Designing a minibinder for acetylglutamate kinase

How does a small protein cover a surface that is both greasy and charged? This site on acetylglutamate kinase from Brachyspira hyodysenteriae is built from helices and loops that mix leucines, isoleucines and aromatic rings with lysines and acidic side chains. Burying hydrocarbon is generally favorable, while stripping water from a charge has a cost.

The target sequence is: MENISNRDKALILNQALPYIQKYTGKTVVIKYGGSAMENPELKKKVMSDVALLSTVGINVIVVHGGGKDITAMLNKIGKESKFINGLRYTDSETAEVVKMVLAGKVNKDLVASLENCGGKCLGICGIDGKMFKVSKYKGDDDLGFVGDVDHVDTDLLNTIITNKYIPIVATIGCDDEGNVYNINADTAAARIAESLKAETLIYMTDTPGLLKDKDDENTLISQINIKDIDNLIKDGTISGGMIPKVKHCIDAVENGVSKVFIIDGRLCHSLLIEMFTDEGIGTMFHKD

The starting binder, a helical protein of 63 residues, is: MRRREPLTLEEVERRLERIRRAPTRREAIARFSELFDLIFDLPDPEDRAIFIFMLVAFTGRRR

Backbone model:
């Protein structure tokens, strides 16, 4: 069972022709994390799915963090991790570890895995080409070398995509003085998707998506117009740690991303199910 | 071991009908995952893409 006959290929392509334009040349940014990144069997399947998305002509960009890998390395060198409101406090020594772990270990492990699945890819980070224009985190807490992405310069990303490579992006950047900044991966993925005017931004999470009843997966909200989000916060449907992620989704849609998804990355082939089926798997955020 | 028979238009159509008949969303997702596993058993990446296009054409005609 190694080849489809030329006759069958022709039949399929003739039937599919009106729908190929739906995907070819569209840009999809995937924020890759959670169990999908930590479980080796899921990691293989996600990398295979990414390679297949690229093969069908989608411009795929993978954006990743690596919080558990950073914590593990800090522990090995005897440095305790500190978190303030869920964000890593990042002194100068921690920033150096973040650079090495994210741009080296995690990023190149993903590059190797995707290449082994047949995906042609290139590992980069926000330092490369000064792709991220960063400033110090603007929130209320002093987090040290944690940054906000003020602007994404798309020249490097477009160059990589035009040459048919899949960019794999580690979320660090630097300022004009050479200081390295740790960047929240959800935020970085949104800013990349906005700057590229991506058709799709996908957050791979450890949740089914938004549930009307958190205890009943049958209450999954498959589509949400962003105009309705305030009501969902008021009635408690969106609460706790989901609020920041939903706010990233709203901002991305408002800033030109056509569709933003939260999907359950624990499920096999969740990317393909969301991209290629009307059923979908998670929650889609859109506007009118 | 995966299937030894060639993945054909008829087999994919049969599997898509099983997905449509799934009694729950969870079962539909599981059946999609099985179909994607069969597509990944194809050694040629171009053949994989062709069956993705078939899947899209089949679902698009049901809208």
């Amino acid at each position: 069972m190694e080849n489809i006959s030329n006759r069958d290929k022709a039949l399929i392509l003739n039937q599919a022709l009106p729908y190929i334009q739906k995907y070819t040349g569209k840009t999809v940014v995937i924020k890759y994390g959670g169990s999908a990144m930590e479980n080796p069997e899921l990691k293989k399947k996600v990398m295979s799915d990414v390679a297949l998305l690229s093969t069908v002509g989608i411009n795929v960009i993978v954006v990743h963090g690596g919080g558990k890998d950073i914590t593990a390395m800090l522990n090995k060198i005897g440095k305790e991790s500190k978190f303030i409101n869920g964000l890593r406090y990042t002194d100068s020594e921690t920033a150096e570890v973040v650079k090495m772990v994210l741009a080296g270990k995690v990023n190149k492990d993903l590059v190797a895995s995707l290449e082994n699945c047949g995906g042609k890819c290139l590992g980069i980070c926000g330092i490369d080409g000064k792709m991220f224009k960063v400033s110090k985190y603007k929130g209320d807490d002093d987090l040290g070398f944690v940054g906000d992405v003020d602007h994404v310069d798309t020249d490097l990303l477009n160059t990589i995509i035009t040459n048919k490579y899949i960019p794999i992006v580690a979320t660090i950047g630097c300022d004009d003085e050479g200081n390295v900044y740790n960047i929240n991966a959800d935020t970085a993925a949104a800013r990349i998707a906005e700057s590229l005017k991506a058709e799709t931004l996908i957050y791979m999470t450890d949740t089914p998506g938004l549930l009307k009843d958190k205890d009943d997966e049958n209450t999954l909200i498959s589509q949400i117009n962003i105009k309705d989000i305030d009501n969902l916060i008021k009635d408690g449907t969106i609460s706790g740690g989901m609020i920041p992620k939903v706010k990233h989704c709203i901002d991305a849609v408002e800033n030109g991303v056509s569709k933003v998804f939260i999907i359950d990355g624990r499920l096999c082939h969740s990317l393909l199910i969301e991209m290629f089926t009307d059923e979908g798997i998670g929650t889609m955020f859109h506007k009118d | 071991m995966r299937r030894r028979e060639p993945l054909t238009l008829e087999e994919v159509e049969r599997r898509l009908e099983r997905i449509r008949r799934a009694p729950t969303r969870r079962e539909a997702i599981a059946r999609f995952s099985e179909l994607f596993d069969l597509i990944f058993d194809l050694p040629d990446p171009e053949d994989r893409a062709i069956f993705i296009f078939m899947l899209v054409a089949f679902t698009g005609r049901r809208r």

All structures and outcomes here are computed predictions, and none has been tested experimentally. Each variant is made from and compared with the best design so far, called the reference.

Does F53W give the binder better predicted affinity than the starting design has? Yes, and it becomes the reference. On the binder's third helix, Phe53 touches the target's Ile20 and Val56. Tryptophan keeps both and also reaches Ala16 and Tyr23, so its larger ring probably fills this hydrophobic patch more completely.

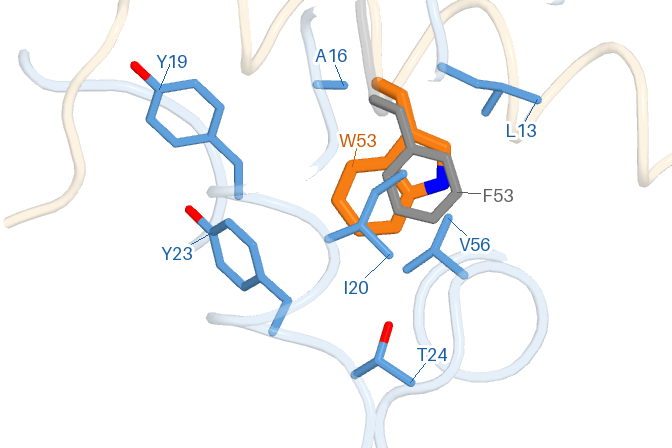
F53W, with the old side chain gray, the new one orange, and target residues including Ala16, Ile20, Tyr23 and Val56 blue. Here and below, any dashes link polar atoms that lie close in one sampled model; the text goes by what most predictions agree on, which may be fewer bonds.

Is A28R a neutral change as far as binding goes? No, it is predicted to be beneficial, and it is carried forward. Ala28, on the binder's second helix, rests against Glu279 in a target loop. Arginine keeps that contact and adds a salt bridge to the same glutamate, the likely source of the gain.

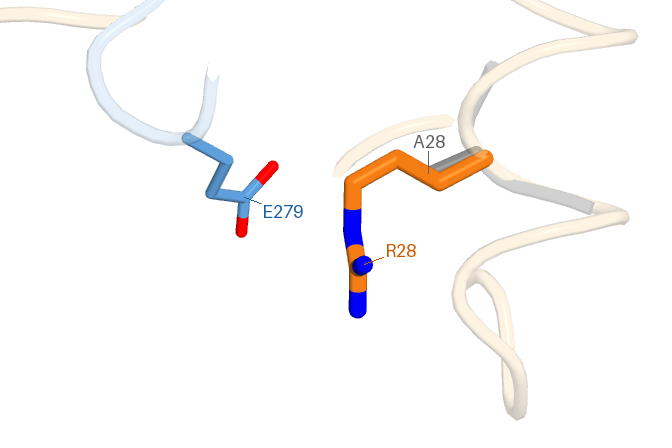
A28R beside the target's Glu279.

Would you expect F36S+E46P+W53V+A57M to help the binder engage the target? No, it is predicted to hinder engagement badly. On the second helix, Phe36 contacts the target's His269, Leu272 and Ile273, whereas serine keeps only His269, with a hydrogen bond. On the third, Val53 only grazes the target, Met57 loses alanine's contact with the target's Gln15, and position 46 has no steady partner either way. Losing two aromatic rings is a plausible cause, though proline may also strain the helix.

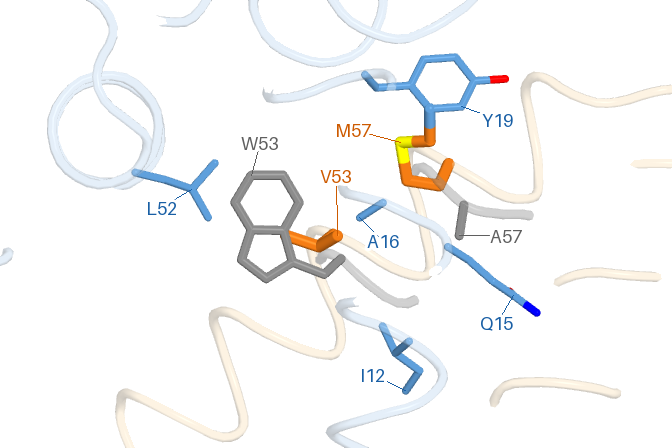
W53V and A57M near the target's Ile12, Gln15, Ala16, Tyr19 and Leu52, with the old binder laid onto the new pose.

Does L7Y+R28D+I29F+G60A improve on the reference's affinity? No, predicted affinity is far poorer. The binder's Asp28 gives up the salt bridge and sets a negative charge near the target's Glu279. Phe29 extends isoleucine's reach from the target's Ile281 to Leu267 and Ile273, Ala60 trades a backbone hydrogen bond to the target's Tyr19 for simple contact, and loop position 7 stays marginal. The charge reversal is a natural suspect, but this variant does not isolate it.

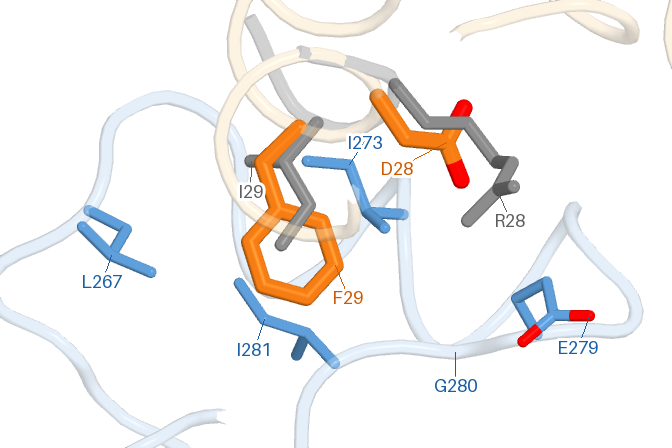
I29F and R28D with the target's Leu267, Ile273, Glu279 and Ile281.

Is A57I neutral for binding? Yes, it is predicted to be about neutral, so the reference stays. Ala57, on the binder's third helix, already meets the target's Gln15, Ala16 and Tyr19. Isoleucine adds Ile12, while the binder's Asp47 loses contact with the target's Ile4. A new contact need not be a net gain.

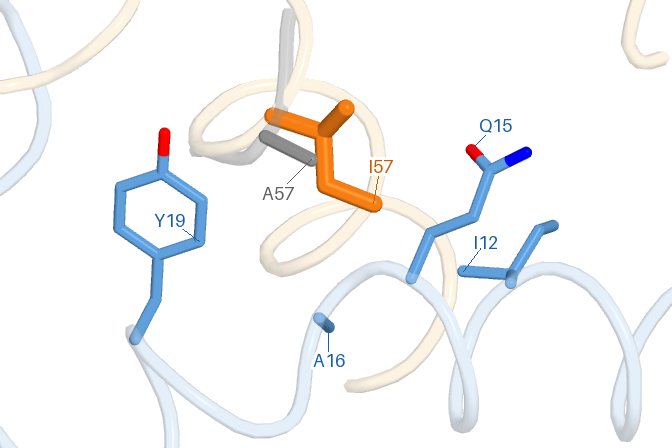
A57I against the target's Ile12, Gln15, Ala16 and Tyr19.

Should R26A help the binder engage? No, modelled engagement seems unaffected, and the mutation is not kept. Arg26, on the second helix, forms a salt bridge with the target's Glu217, and alanine has no lasting contact. That pairing apparently contributes little, perhaps because water serves both charges nearly as well.

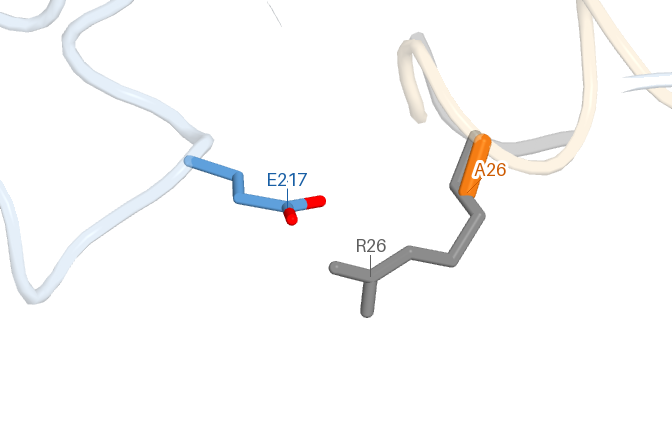
R26A and the target's Glu217.

Does F36V bring better affinity than the reference has? No, computed affinity is much poorer. Valine still touches the target's His269 and Leu272 but no longer reaches Ile273, and the binder's Phe40 loses Leu272. Other contacts come and go, yet a short, branched side chain seems unable to replace the ring.

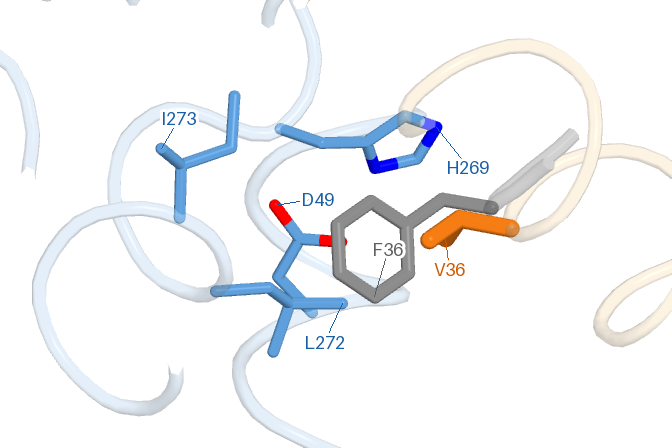
F36V among the target's Asp49, His269, Leu272 and Ile273.

Is A57V a neutral change? Yes, predicted binding is about the same, and alanine stays. Valine touches the same target residues, Gln15, Ala16 and Tyr19. Together with the isoleucine result, this suggests that position 57 tolerates extra bulk without profiting from it.

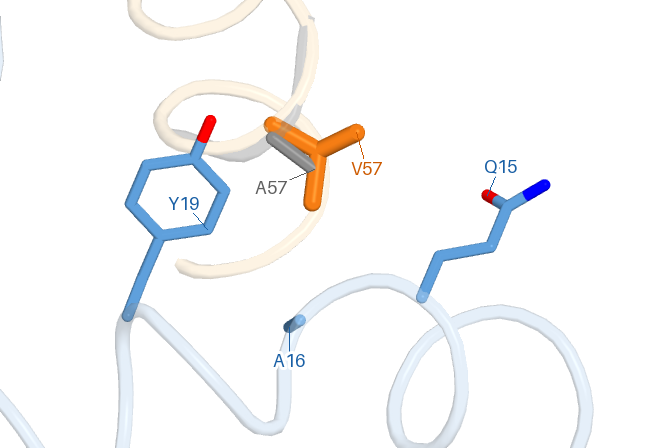
A57V next to the target's Gln15, Ala16 and Tyr19.

Would you expect R28F to aid engagement? No, it is predicted to be a large hindrance. Phenylalanine lies against the target's Thr277 and Glu279 but cannot form arginine's salt bridge. Contacts also shift along the second helix, where Phe36 loses the target's Ile273 and Phe40 loses its Leu52 and His269. The charge pair may help hold this helix in place.

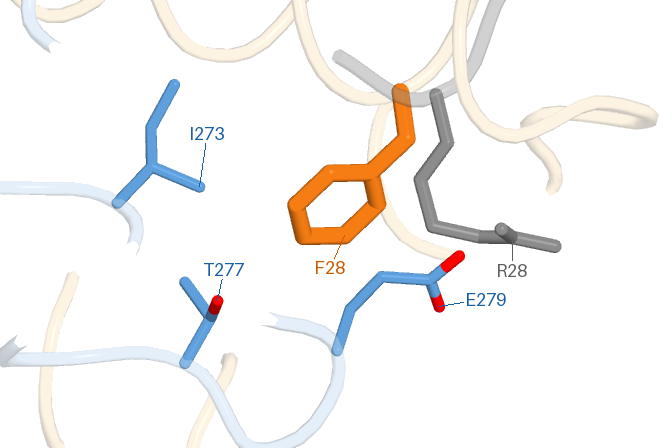
R28F with the target's Ile273, Thr277 and Glu279.

Does F40W raise affinity above that of the reference? No, predicted affinity falls sharply. Phe40, on the second helix, sits among the target's Ser48, Leu52, His269 and Leu272. Tryptophan keeps only Ser48 of these, meeting Ala51 and Cys117 instead. The swap that suits position 53 appears too bulky for this spot.

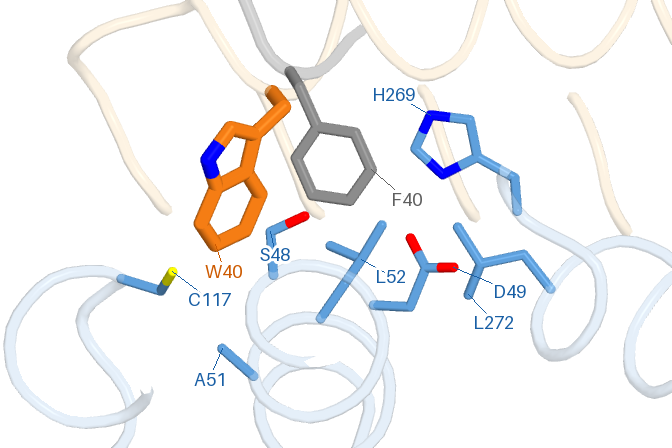
F40W amid the target's Ser48, Ala51, Leu52, Cys117, His269 and Leu272.

Is L9T neutral as far as binding goes? Yes, the prediction hardly moves, and the reference is unchanged. Leu9, on the binder's first helix, touches the target's Asp8 and Ile12. The smaller, more polar threonine keeps only Asp8, so its lost hydrophobic contact seems dispensable.

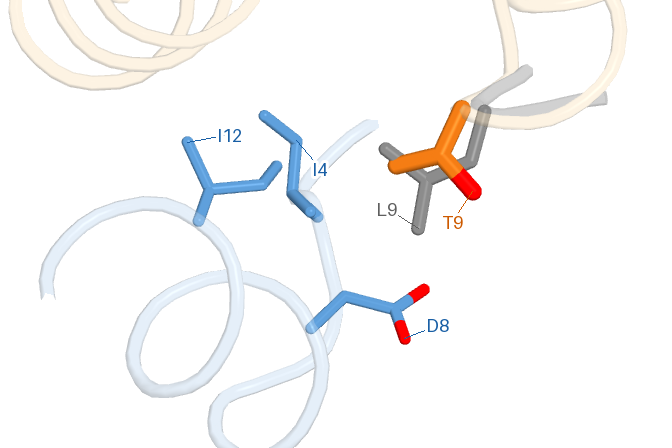
L9T near the target's Ile4, Asp8 and Ile12.

Might W53L help the binder engage the target? No, modelled engagement is far worse. Tryptophan spans the target's Ala16, Ile20, Tyr23 and Val56, while leucine reaches just Ile20. The binder's neighboring Ile52 and Leu55 lose contacts too. Being hydrophobic is apparently not enough here without the breadth of a large ring.

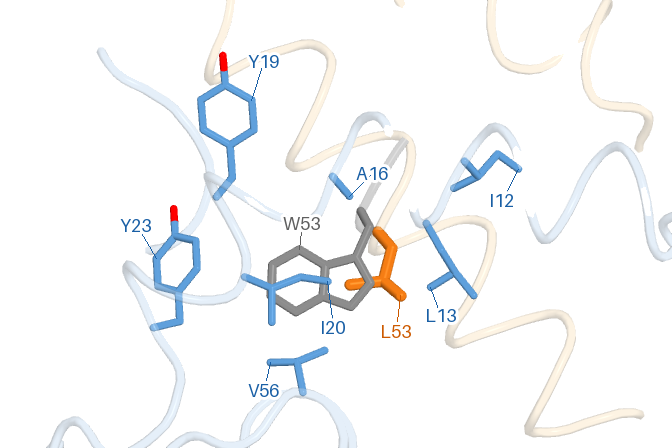
W53L facing the target's Ala16, Tyr19, Ile20, Tyr23 and Val56.

Does R25I+D47F+R48F+I50M give better affinity than the reference? No, it is predicted to be far poorer. In the reference, Arg25 on the second helix hydrogen bonds to the backbone of the target's Ile281. On the third, Asp47 pairs with the target's Lys9, Arg48 brushes its Leu52, and Ile50 nestles among its Ile4, Lys9, Ile12 and Leu13. Removing three charged side chains may sacrifice useful polar interactions, but the variant cannot be placed reliably, so its contacts offer no explanation.

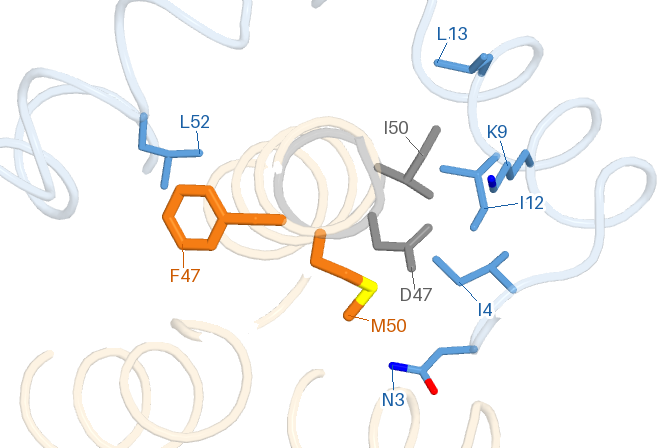
I50M and D47F near the target's Ile4, Lys9, Ile12 and Leu13, with the variant laid onto the earlier design's pose.

Is L9F a neutral mutation? Yes, computed binding is roughly unchanged, and leucine remains. Phenylalanine meets the target's Asp8 and Ile12 just as leucine does. With threonine also tolerated, this position looks undemanding.

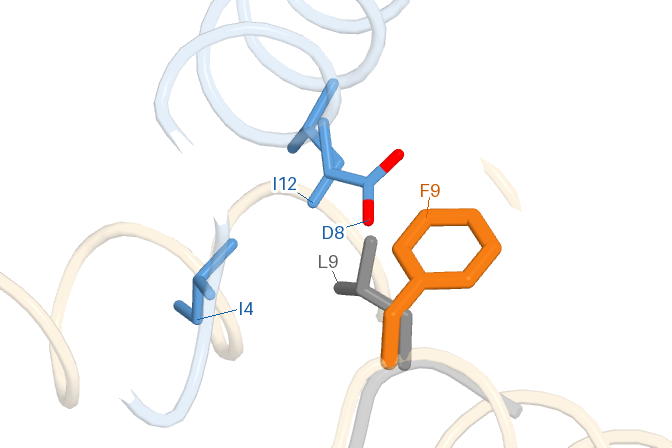
L9F alongside the target's Ile4, Asp8 and Ile12.

Would you expect R25K+D44S+I52L+M54K to help engagement? Yes, it is predicted to help, and all four mutations enter the reference. The binder's Lys25 hydrogen bonds to the target backbone at Glu279 and Gly280 instead of Ile281, and its Ile29 and Phe32 gain contact with Glu279. On the third helix, position 52 still meets the target's Leu52, Val56 and Phe276, and position 54 still meets its Ile12. Loop position 44 has no steady contact before or after. A closer fit to the target loop could explain the gain, but no single mutation can be credited.

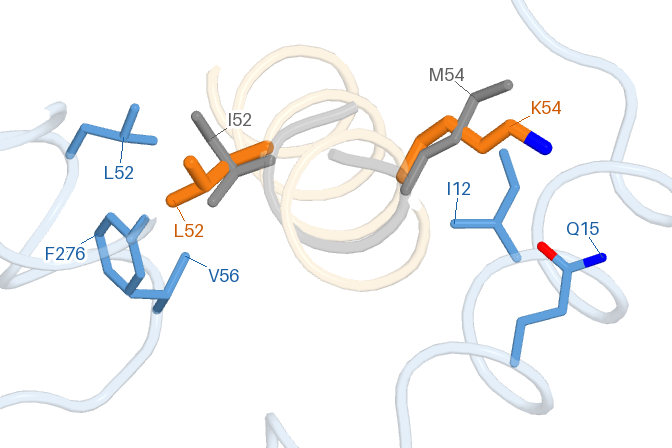
I52L and M54K with the target's Ile12, Gln15, Leu52, Val56 and Phe276.

Does P6I+I29E+I50K+R63G improve affinity over this reference? No, predicted affinity is far poorer, and the binder sits differently. Its Glu29 meets the target's Asn6 and Arg7, where isoleucine met Glu279 and Ile281. Lys50 loses all of isoleucine's steady contacts, and loop positions 6 and 63 lose their faint ones. Putting charges at two hydrophobic contact points may be what unseats the binder, though the effects cannot be separated.

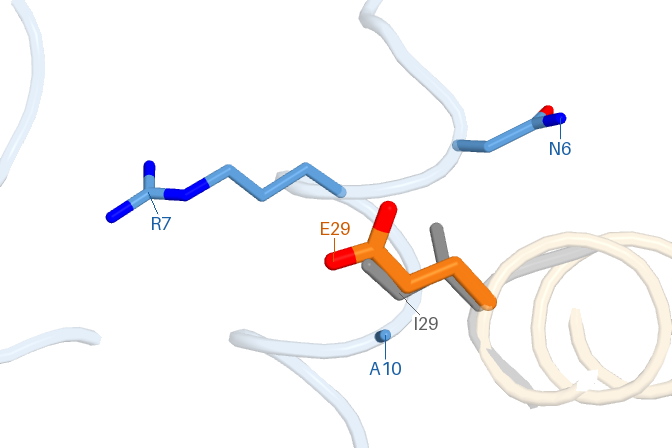
I29E near the target's Asn6, Arg7 and Ala10, with the old binder laid onto the new pose.

The best design overall carries R25K+A28R+D44S+I52L+F53W+M54K. It is predicted to bind far better than the start, and its interface is modelled with confidence.

Its sequence is: MRRREPLTLEEVERRLERIRRAPTKRERIARFSELFDLIFDLPSPEDRAIFLWKLVAFTGRRR

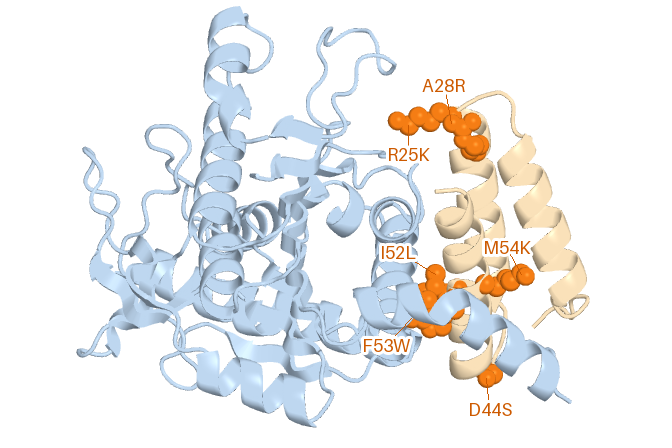
The whole final complex, with the target pale blue, the binder pale orange, and side chains that differ from the start as orange spheres.

For this target, the predictions favor aromatic side chains sized to their sites. The binder's Trp53 covers the target patch around Ala16, Ile20 and Tyr23, while Phe36 and Phe40 share the surface around the target's His269 and Leu272. Hydrophobic residues at binder positions 29, 32, 50 and 52 extend the interface, though none is varied alone.

Among polar contacts, the clearest preference is for Arg28 opposite the target's Glu279. The best design also has Lys25 bonding to that loop's backbone, Asp37 paired with the target's Lys45, and Glu46 and Asp47 paired with its Lys9. Binder positions 9, 26 and 57 tolerate the substitutions tried. The predictions argue against shrinking the side chain at 36 or 53, enlarging the ring at 40, or removing the positive charge at 28, and, more tentatively, against placing charges at 29 and 50.